The target is a PAAR domain-containing protein from the Burkholderia cepacia complex, and the sequence here may be just one domain of it.

Target sequence: MTTFYAVVAGDPLDSGGYVLDGGNGGTIAGDDGTRRRIAFVGQWAWCSTCESVGTIEAAPGAPANGPMRDFAHAGRIQALSNDWVRCRCERAPRIVSRYGRKWKIEAPGCDTGYTDASRGCVIRL

Starting design, an 87-residue helical minibinder: DYDEDFKDVKDSESYKALMDFQEKYADFDPDKDKDLAEKLKKILKDLLKEVKKIKDPKKRRRNLKFLKGMAKMVSNELKEEIRKLLQ

Co-folded model of the target and the binder:
Amino acid sequence: MTTFYAVVAGDPLDSGGYVLDGGNGGTIAGDDGTRRRIAFVGQWAWCSTCESVGTIEAAPGAPANGPMRDFAHAGRIQALSNDWVRCRCERAPRIVSRYGRKWKIEAPGCDTGYTDASRGCVIRL
Amino acid sequence: DYDEDFKDVKDSESYKALMDFQEKYADFDPDKDKDLAEKLKKILKDLLKEVKKIKDPKKRRRNLKFLKGMAKMVSNELKEEIRKLLQ
């Protein structure tokens, strides 16, 4: 079982940069009470390392359905922590949930691979 | 910081138009959806005018790099214009 957190506008990427403003799919209040829009797969994020705008992709080992993934807005499923950003980086950055962590789920790790406790979810090519 | 980087432009019509474009059309194909690519290009040109007004040079430079990244999707000409501003 792995904990997955909601992603909101402003959440950082592990490469630097942040998720951009997501739209009208709802908001989550952070610890300081500031409400930020919920992000969805297919929406934009800025990567400061490669200096490009990328799109959020569901991580291959993350839940494909169930809580938060079944919530859709404009045809897009909700983004989760550690989802990828497809930018110009060879290794896609992962989203670090910071401002929407009150909303979380517990789910099995990799649906298409195996979980390595030392390395997280491992994706077979 | 997202909030700090966009604080000076978030109330502008061009920023609002960019966020509305993302909400409606983030998955557009700039090579196939030429009308949408042109719409985005116009939004970015207008937003560039607002970014040029930012007084803090470091914040202005970060916003220019963001706009260059966006422009790469739809206009090499606009991308090169912004690159020259960063020199």

The site spans strands and loops. The target's strands present Tyr18, Trp44, Trp46 and Val53, with the charged Arg36 and Glu51 nearby, while its loops contribute Leu20, Asp21, His73 and Arg76. Every structure and outcome below is a computed prediction, and none has been measured.

Q: True or false: D5E+F28Y+F66S would boost the binder's predicted affinity for the target.

A: False; predicted affinity falls sharply, and the mutant cannot be placed reliably on the target. In the starting design, the binder's Asp5 hydrogen-bonds to target Tyr18, and its loop residue Phe28 grazes target Trp44. Phe66, in helix 4, rests against the target's Leu20, Trp46 and Val53. A small, polar serine would leave that greasy patch uncovered, a plausible cause, though the three substitutions are not separated.

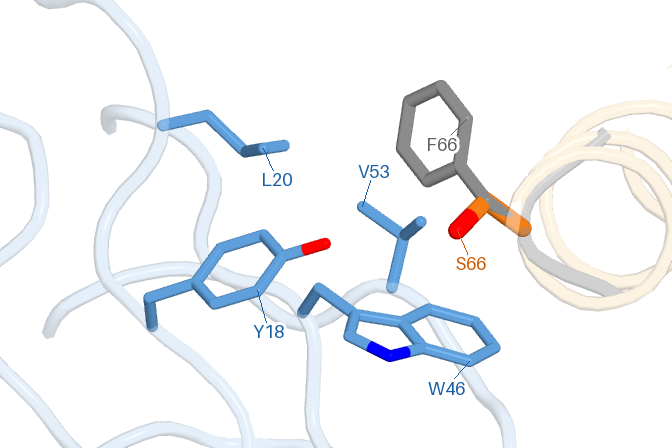
F66S, with the mutant overlaid on the earlier pose near target Tyr18, Leu20, Trp46 and Val53; the old side chain is gray, the new one orange and the target's residues blue. In every panel, a dashed line is a polar contact in that particular model; only those that persist from model to model count as bonds in the text.

Q: Relative to the starting design, would E23A be expected to raise or lower binding?

A: Raise it, most likely. The binder's Glu23, in helix 2, lies against target Gly23 and Asn24 and hydrogen-bonds to the latter. Alanine gives up those contacts, and its backbone forms a hydrogen bond with target Arg76 instead. Removing a long, charged side chain may let the end of the helix settle more comfortably. This mutant becomes the best design so far, and E23A is carried forward.

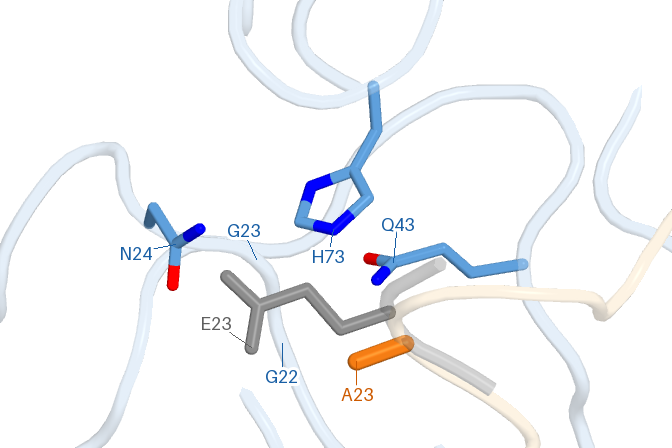
E23A beside the target's Gly22, Gly23, Asn24, Gln43 and His73.

Q: True or false: N63R is predicted to weaken the binder's hold on the target.

A: True, the predicted hold is much weaker. Neither asparagine nor arginine at this helix 4 position makes a lasting target contact here. Elsewhere, the binder's Phe6, Leu18 and Gln22 gain contacts with target Leu20, Trp44 and Arg76, respectively, but its Ala26 and Met73 both lose touch with Trp44. The harm seems indirect, perhaps a shift in how the binder sits, and the substitution is not kept.

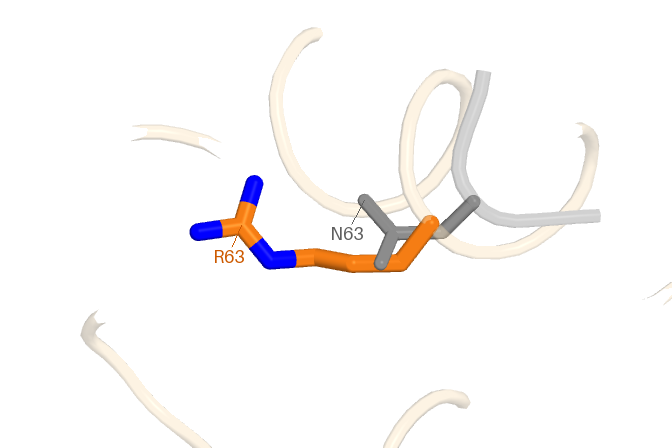
N63R, with no target residue close enough to be drawn.

Q: Does M19Y confer improved recognition of the target in the prediction?

A: No, predicted recognition worsens. The binder's Met19, in helix 2, leans on target Asp21. Tyrosine keeps that contact, reaches the target's Gly22, and hydrogen-bonds to its Gly23 backbone, Asn24 and Arg37. The binder's Lys65 also picks up target Trp46. However, binder Gln22 loses its hydrogen bond to the backbone of target Trp44, and binder Ala26 slips off that same residue. The bulky ring may win its new contacts by prying the helix away from more valuable ones.

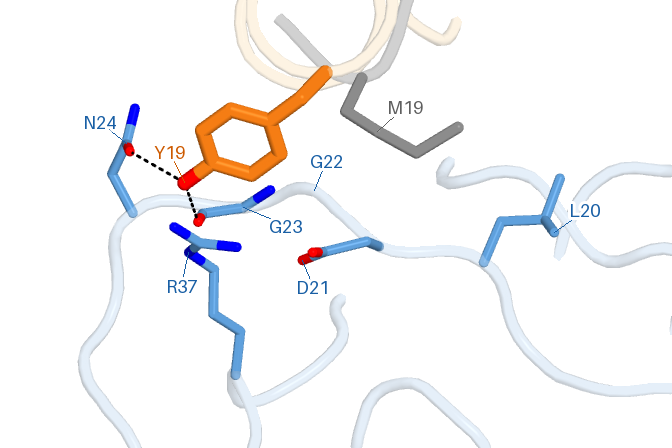
M19Y among the target's Leu20, Asp21, Gly22, Gly23, Asn24 and Arg37.

Q: True or false: Y2N+D5R+F28V would strengthen predicted binding.

A: False; predicted binding drops steeply, and no dependable binding position emerges. In helix 1, the binder's Tyr2 covers target Gly10, Tyr18 and Leu20, while Asp5 hydrogen-bonds to that Tyr18. Asparagine lacks the broad face of a ring, arginine reverses the charge at position 5, and valine shortens the binder's reach from position 28 toward target Trp44. Any of these could contribute.

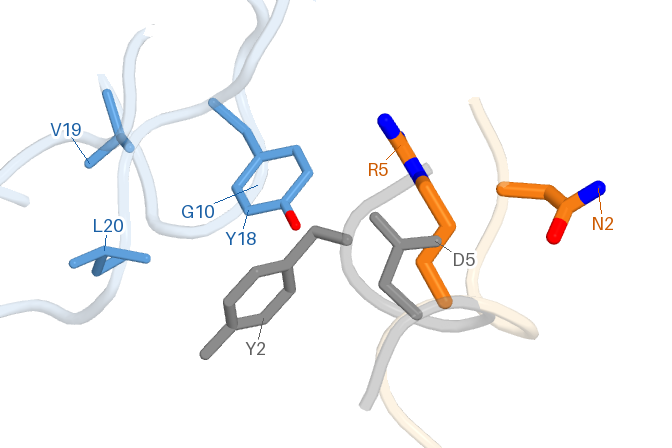
Y2N+D5R, with the mutant overlaid on the earlier pose near target Gly10, Tyr18, Val19 and Leu20.

Q: Compared with the best design so far, should F6M raise or lower predicted binding?

A: Lower it, and by a lot. The binder's Phe6, in helix 1, sits against target Tyr18, and with methionine there the modelled complex becomes uncertain. Methionine is also hydrophobic, but it is flexible and has no flat face. Since this is the only substitution, it suggests that the shape of the phenyl ring matters as well as its greasiness.

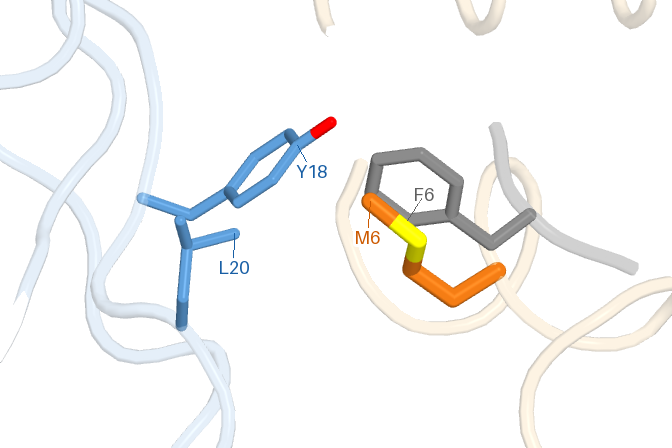
F6M next to the target's Tyr18 and Leu20.

Q: True or false: M19K makes the design a weaker binder in the model.

A: True, the modelled binding is far weaker, with no trustworthy arrangement of the two chains. The binder's Met19 touches target Asp21, so lysine might seem to offer a salt bridge. But a charge is costly to pull out of water unless it is well paired. Taken with the tyrosine mutant, this suggests that position 19 suits a slim, uncharged side chain.

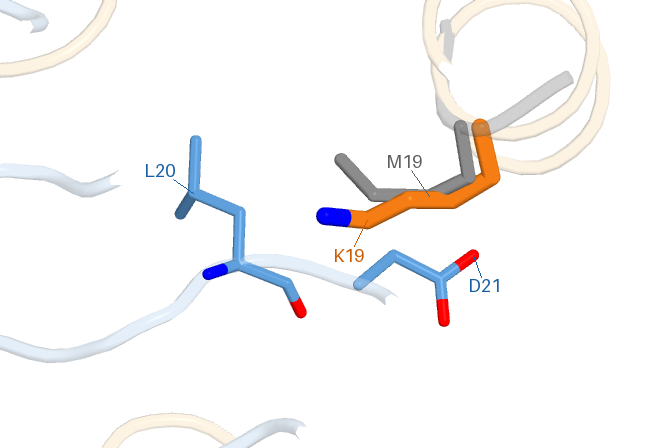
M19K, with the mutant overlaid on the earlier pose near target Leu20 and Asp21.

Q: Is Y2K+D5A+F6Y predicted to improve recognition of the target?

A: No, predicted recognition is much poorer, and the binder's placement is unresolved. All three binder positions touch target Tyr18 beforehand. Lysine replaces the ring that also covers target Gly10 and Leu20, alanine cannot make the aspartate's hydrogen bond, and tyrosine adds a hydroxyl to a nonpolar contact. The blame cannot be divided, but helix 1 again looks sensitive to change.

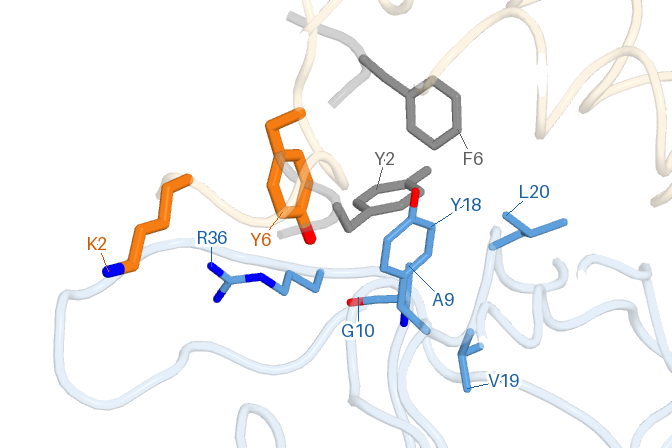
Y2K+F6Y, with the mutant overlaid on the earlier pose near target Ala9, Gly10, Tyr18, Val19, Leu20 and Arg36.

Q: True or false: L18V would be expected to boost affinity.

A: False; predicted affinity goes down. Leucine and valine at this helix 2 position both just brush target Trp44. The difference appears further along the binder, where Ala26 loses both its nonpolar contact and its backbone hydrogen bond with Trp44. Valine is shorter and less at home in a helix, so it may give poorer support to the loop that follows.

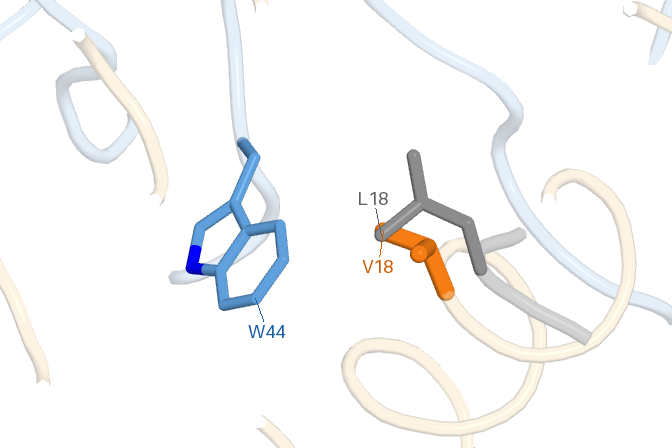
L18V near the target's Trp44.

Q: Would D27W be expected to raise or lower binding, relative to the best design so far?

A: Neither; it would likely leave binding about unchanged. The binder's loop residue Asp27 forms a salt bridge with target Arg76. Tryptophan instead spreads across the target's Gly42, Gln43, His73 and Arg76 and hydrogen-bonds to the backbone of its Val41. Binder Lys24 gains a backbone hydrogen bond to target His73, while binder Ala23 loses its own to Arg76. Gains and losses appear to cancel, and Asp27 stays.

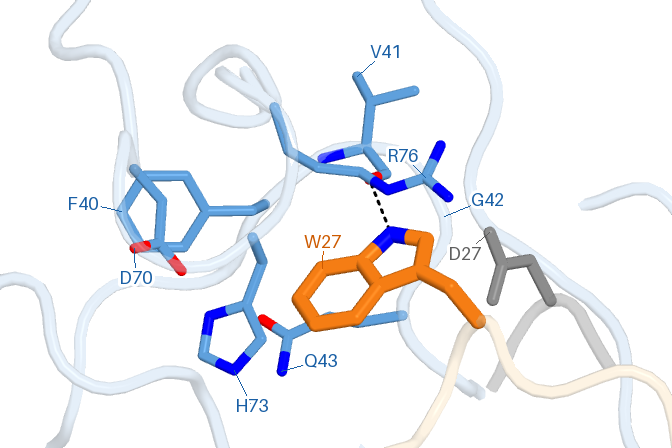
D27W among the target's Phe40, Val41, Gly42, Gln43, Asp70, His73 and Arg76.

Q: True or false: K68P weakens predicted binding.

A: True, it is predicted to be far weaker, and the model finds no convincing way to dock it. The binder's Lys68 only skims target Glu51, so that contact hardly explains the result. Proline, however, lacks the backbone hydrogen a helix needs. It probably distorts helix 4, which presents the binder's Phe66 and Met70 to the target's hydrophobic surface.

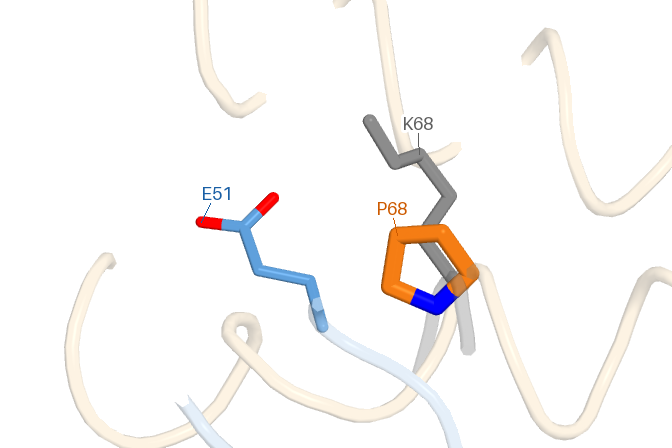
K68P, with the mutant overlaid on the earlier pose near target Glu51.

Q: Does D27T improve the computed recognition of the target?

A: No, computed recognition declines. Threonine gives up the aspartate's salt bridge with target Arg76 and finds no stable contact to replace it. Next door, the binder's Ala26 loses its backbone hydrogen bond to target Trp44. Tryptophan apparently makes up for the missing charge with its broad surface, whereas threonine is too small to do so.

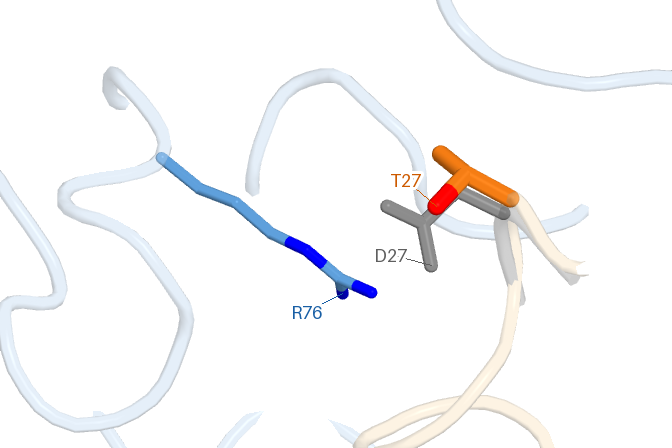
D27T beside the target's Arg76.

Q: True or false: F28L would raise predicted affinity.

A: False; predicted affinity decreases. The binder's Phe28 has only a glancing contact with target Trp44, and leucine has no consistent contact at all. The binder's Gln22 also loses its hydrogen bond to the Trp44 backbone, and its Ala26 comes away from that residue. The phenyl ring may brace the loop so that its neighbours can engage the target.

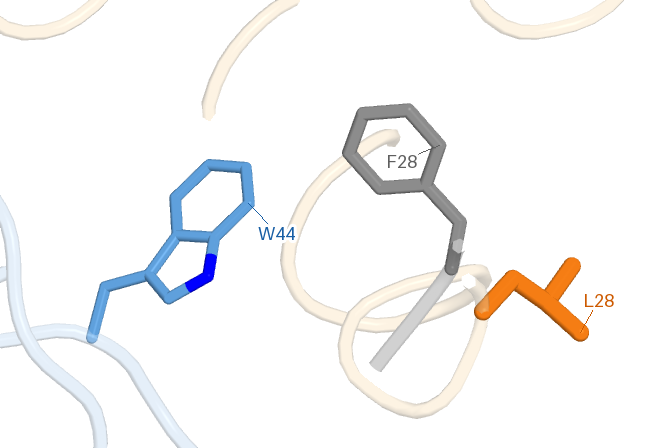
F28L near the target's Trp44.

Q: Against the best design so far, would E13G+Q22N+N63R be expected to raise or lower binding?

A: Raise it, most likely by a wide margin. Binder position 13, in helix 2, stays clear of the target as either glutamate or glycine. At position 22, asparagine keeps glutamine's contact with target Trp44 and the hydrogen bond to its backbone, and adds one to the backbone of target Asp21. The shorter amide thus bridges two stretches of the target. The binder's Arg63 now hydrogen-bonds to target Tyr18, and its Tyr2, Leu18 and Ala23 gain contacts with target Asp21, Trp44 and Gly22, respectively.

N63R alone is strongly unfavorable in the prediction, so its effect seems to depend on its companions, and no single substitution can be credited. All three are carried forward in the new best design so far.

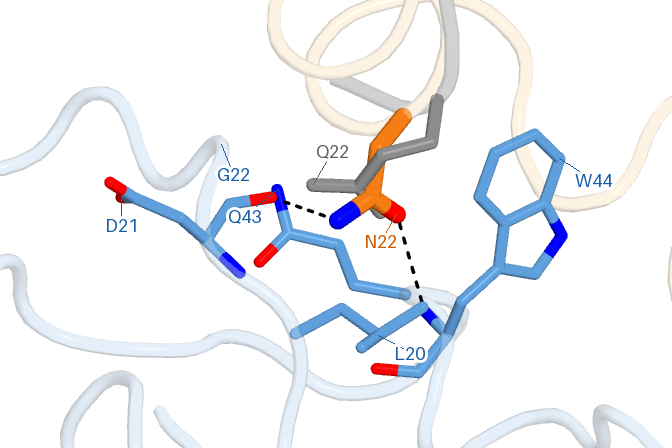
Q22N among the target's Leu20, Asp21, Gly22, Gln43 and Trp44.

Q: True or false: F21Y+L40G+K65V gives a weaker binder in the prediction.

A: True, predicted binding is much weaker, and the mutant has no well-defined position on the target. The binder's Phe21 in helix 2 and Leu40 in helix 3 both press against target Trp44, while Lys65 in helix 4 forms a salt bridge with target Glu51. Tyrosine adds polarity, glycine removes a side chain and may loosen its helix, and valine cannot pair with a charge. Their separate effects are unknown.

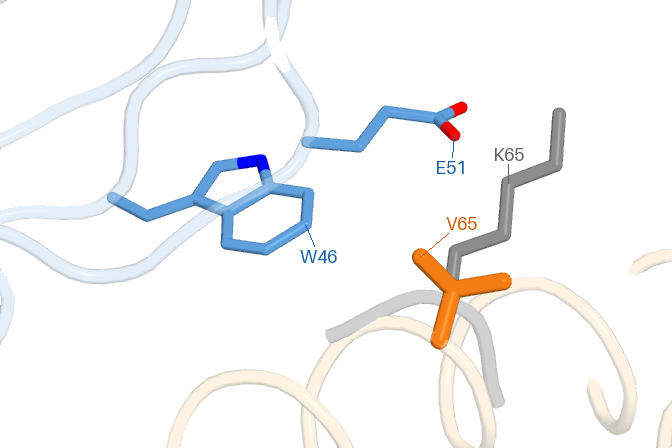
K65V beside the target's Trp46 and Glu51.

Q: Is M73F expected to confer better recognition of the target?

A: No, predicted recognition gets worse. The binder's Met73, in helix 4, nestles against target Trp44. Phenylalanine meets target Val53 instead, and the binder's Arg63 loses its hydrogen bond to target Tyr18. The rigid ring may be unable to follow methionine's path and so nudge the helix. Met73 is retained.

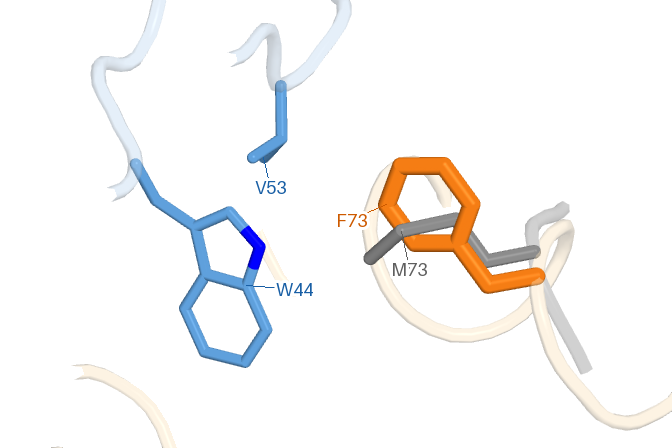
M73F near the target's Trp44 and Val53.

The best design overall carries E13G+Q22N+E23A+N63R. It is predicted to bind far better than the starting design, and its interface is modelled with confidence.

Final sequence: DYDEDFKDVKDSGSYKALMDFNAKYADFDPDKDKDLAEKLKKILKDLLKEVKKIKDPKKRRRRLKFLKGMAKMVSNELKEEIRKLLQ

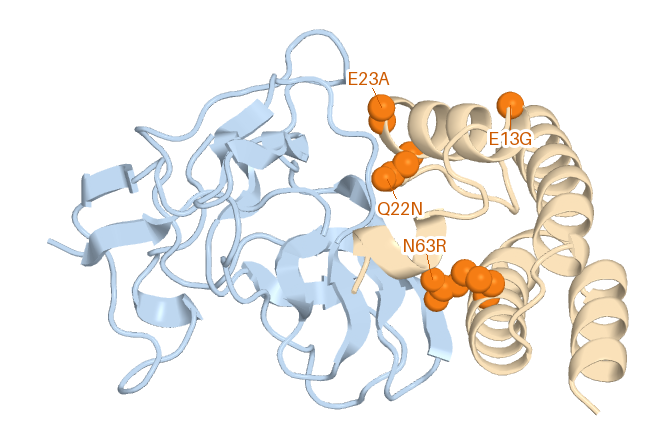
The whole final complex, with the target pale blue, the binder pale orange and the side chains that differ from the start shown as orange spheres.

The predictions favor a binder that surrounds target Trp44 with nonpolar side chains, here Leu18, Phe21, Ala26, Leu40, Met70 and Met73, supported by Phe28. Every mutant in which binder Ala26 is seen to lose a contact with that tryptophan fares worse. They also favor keeping the binder's rings at Tyr2 and Phe6 against target Tyr18 and Leu20, and at Phe66 over target Leu20, Trp46 and Val53, although only Phe6 is tested alone.

Around these patches, the favored binder has a slim, uncharged Met19, a small Ala23, and a short amide at position 22 that reaches the target's backbone. Its Asp5 and Arg63 hydrogen-bond to target Tyr18, with the arginine favored only in combination. Its Asp3, Asp27 and Lys65 pair with target Arg36, Arg76 and Glu51, respectively, and tryptophan serves about as well at position 27.

The predictions argue against proline within helix 4, lysine or tyrosine at binder position 19, and a small polar residue at position 27. They also discourage swapping one hydrophobic side chain for another without regard to shape, or gaining peripheral contacts at the expense of those with target Trp44.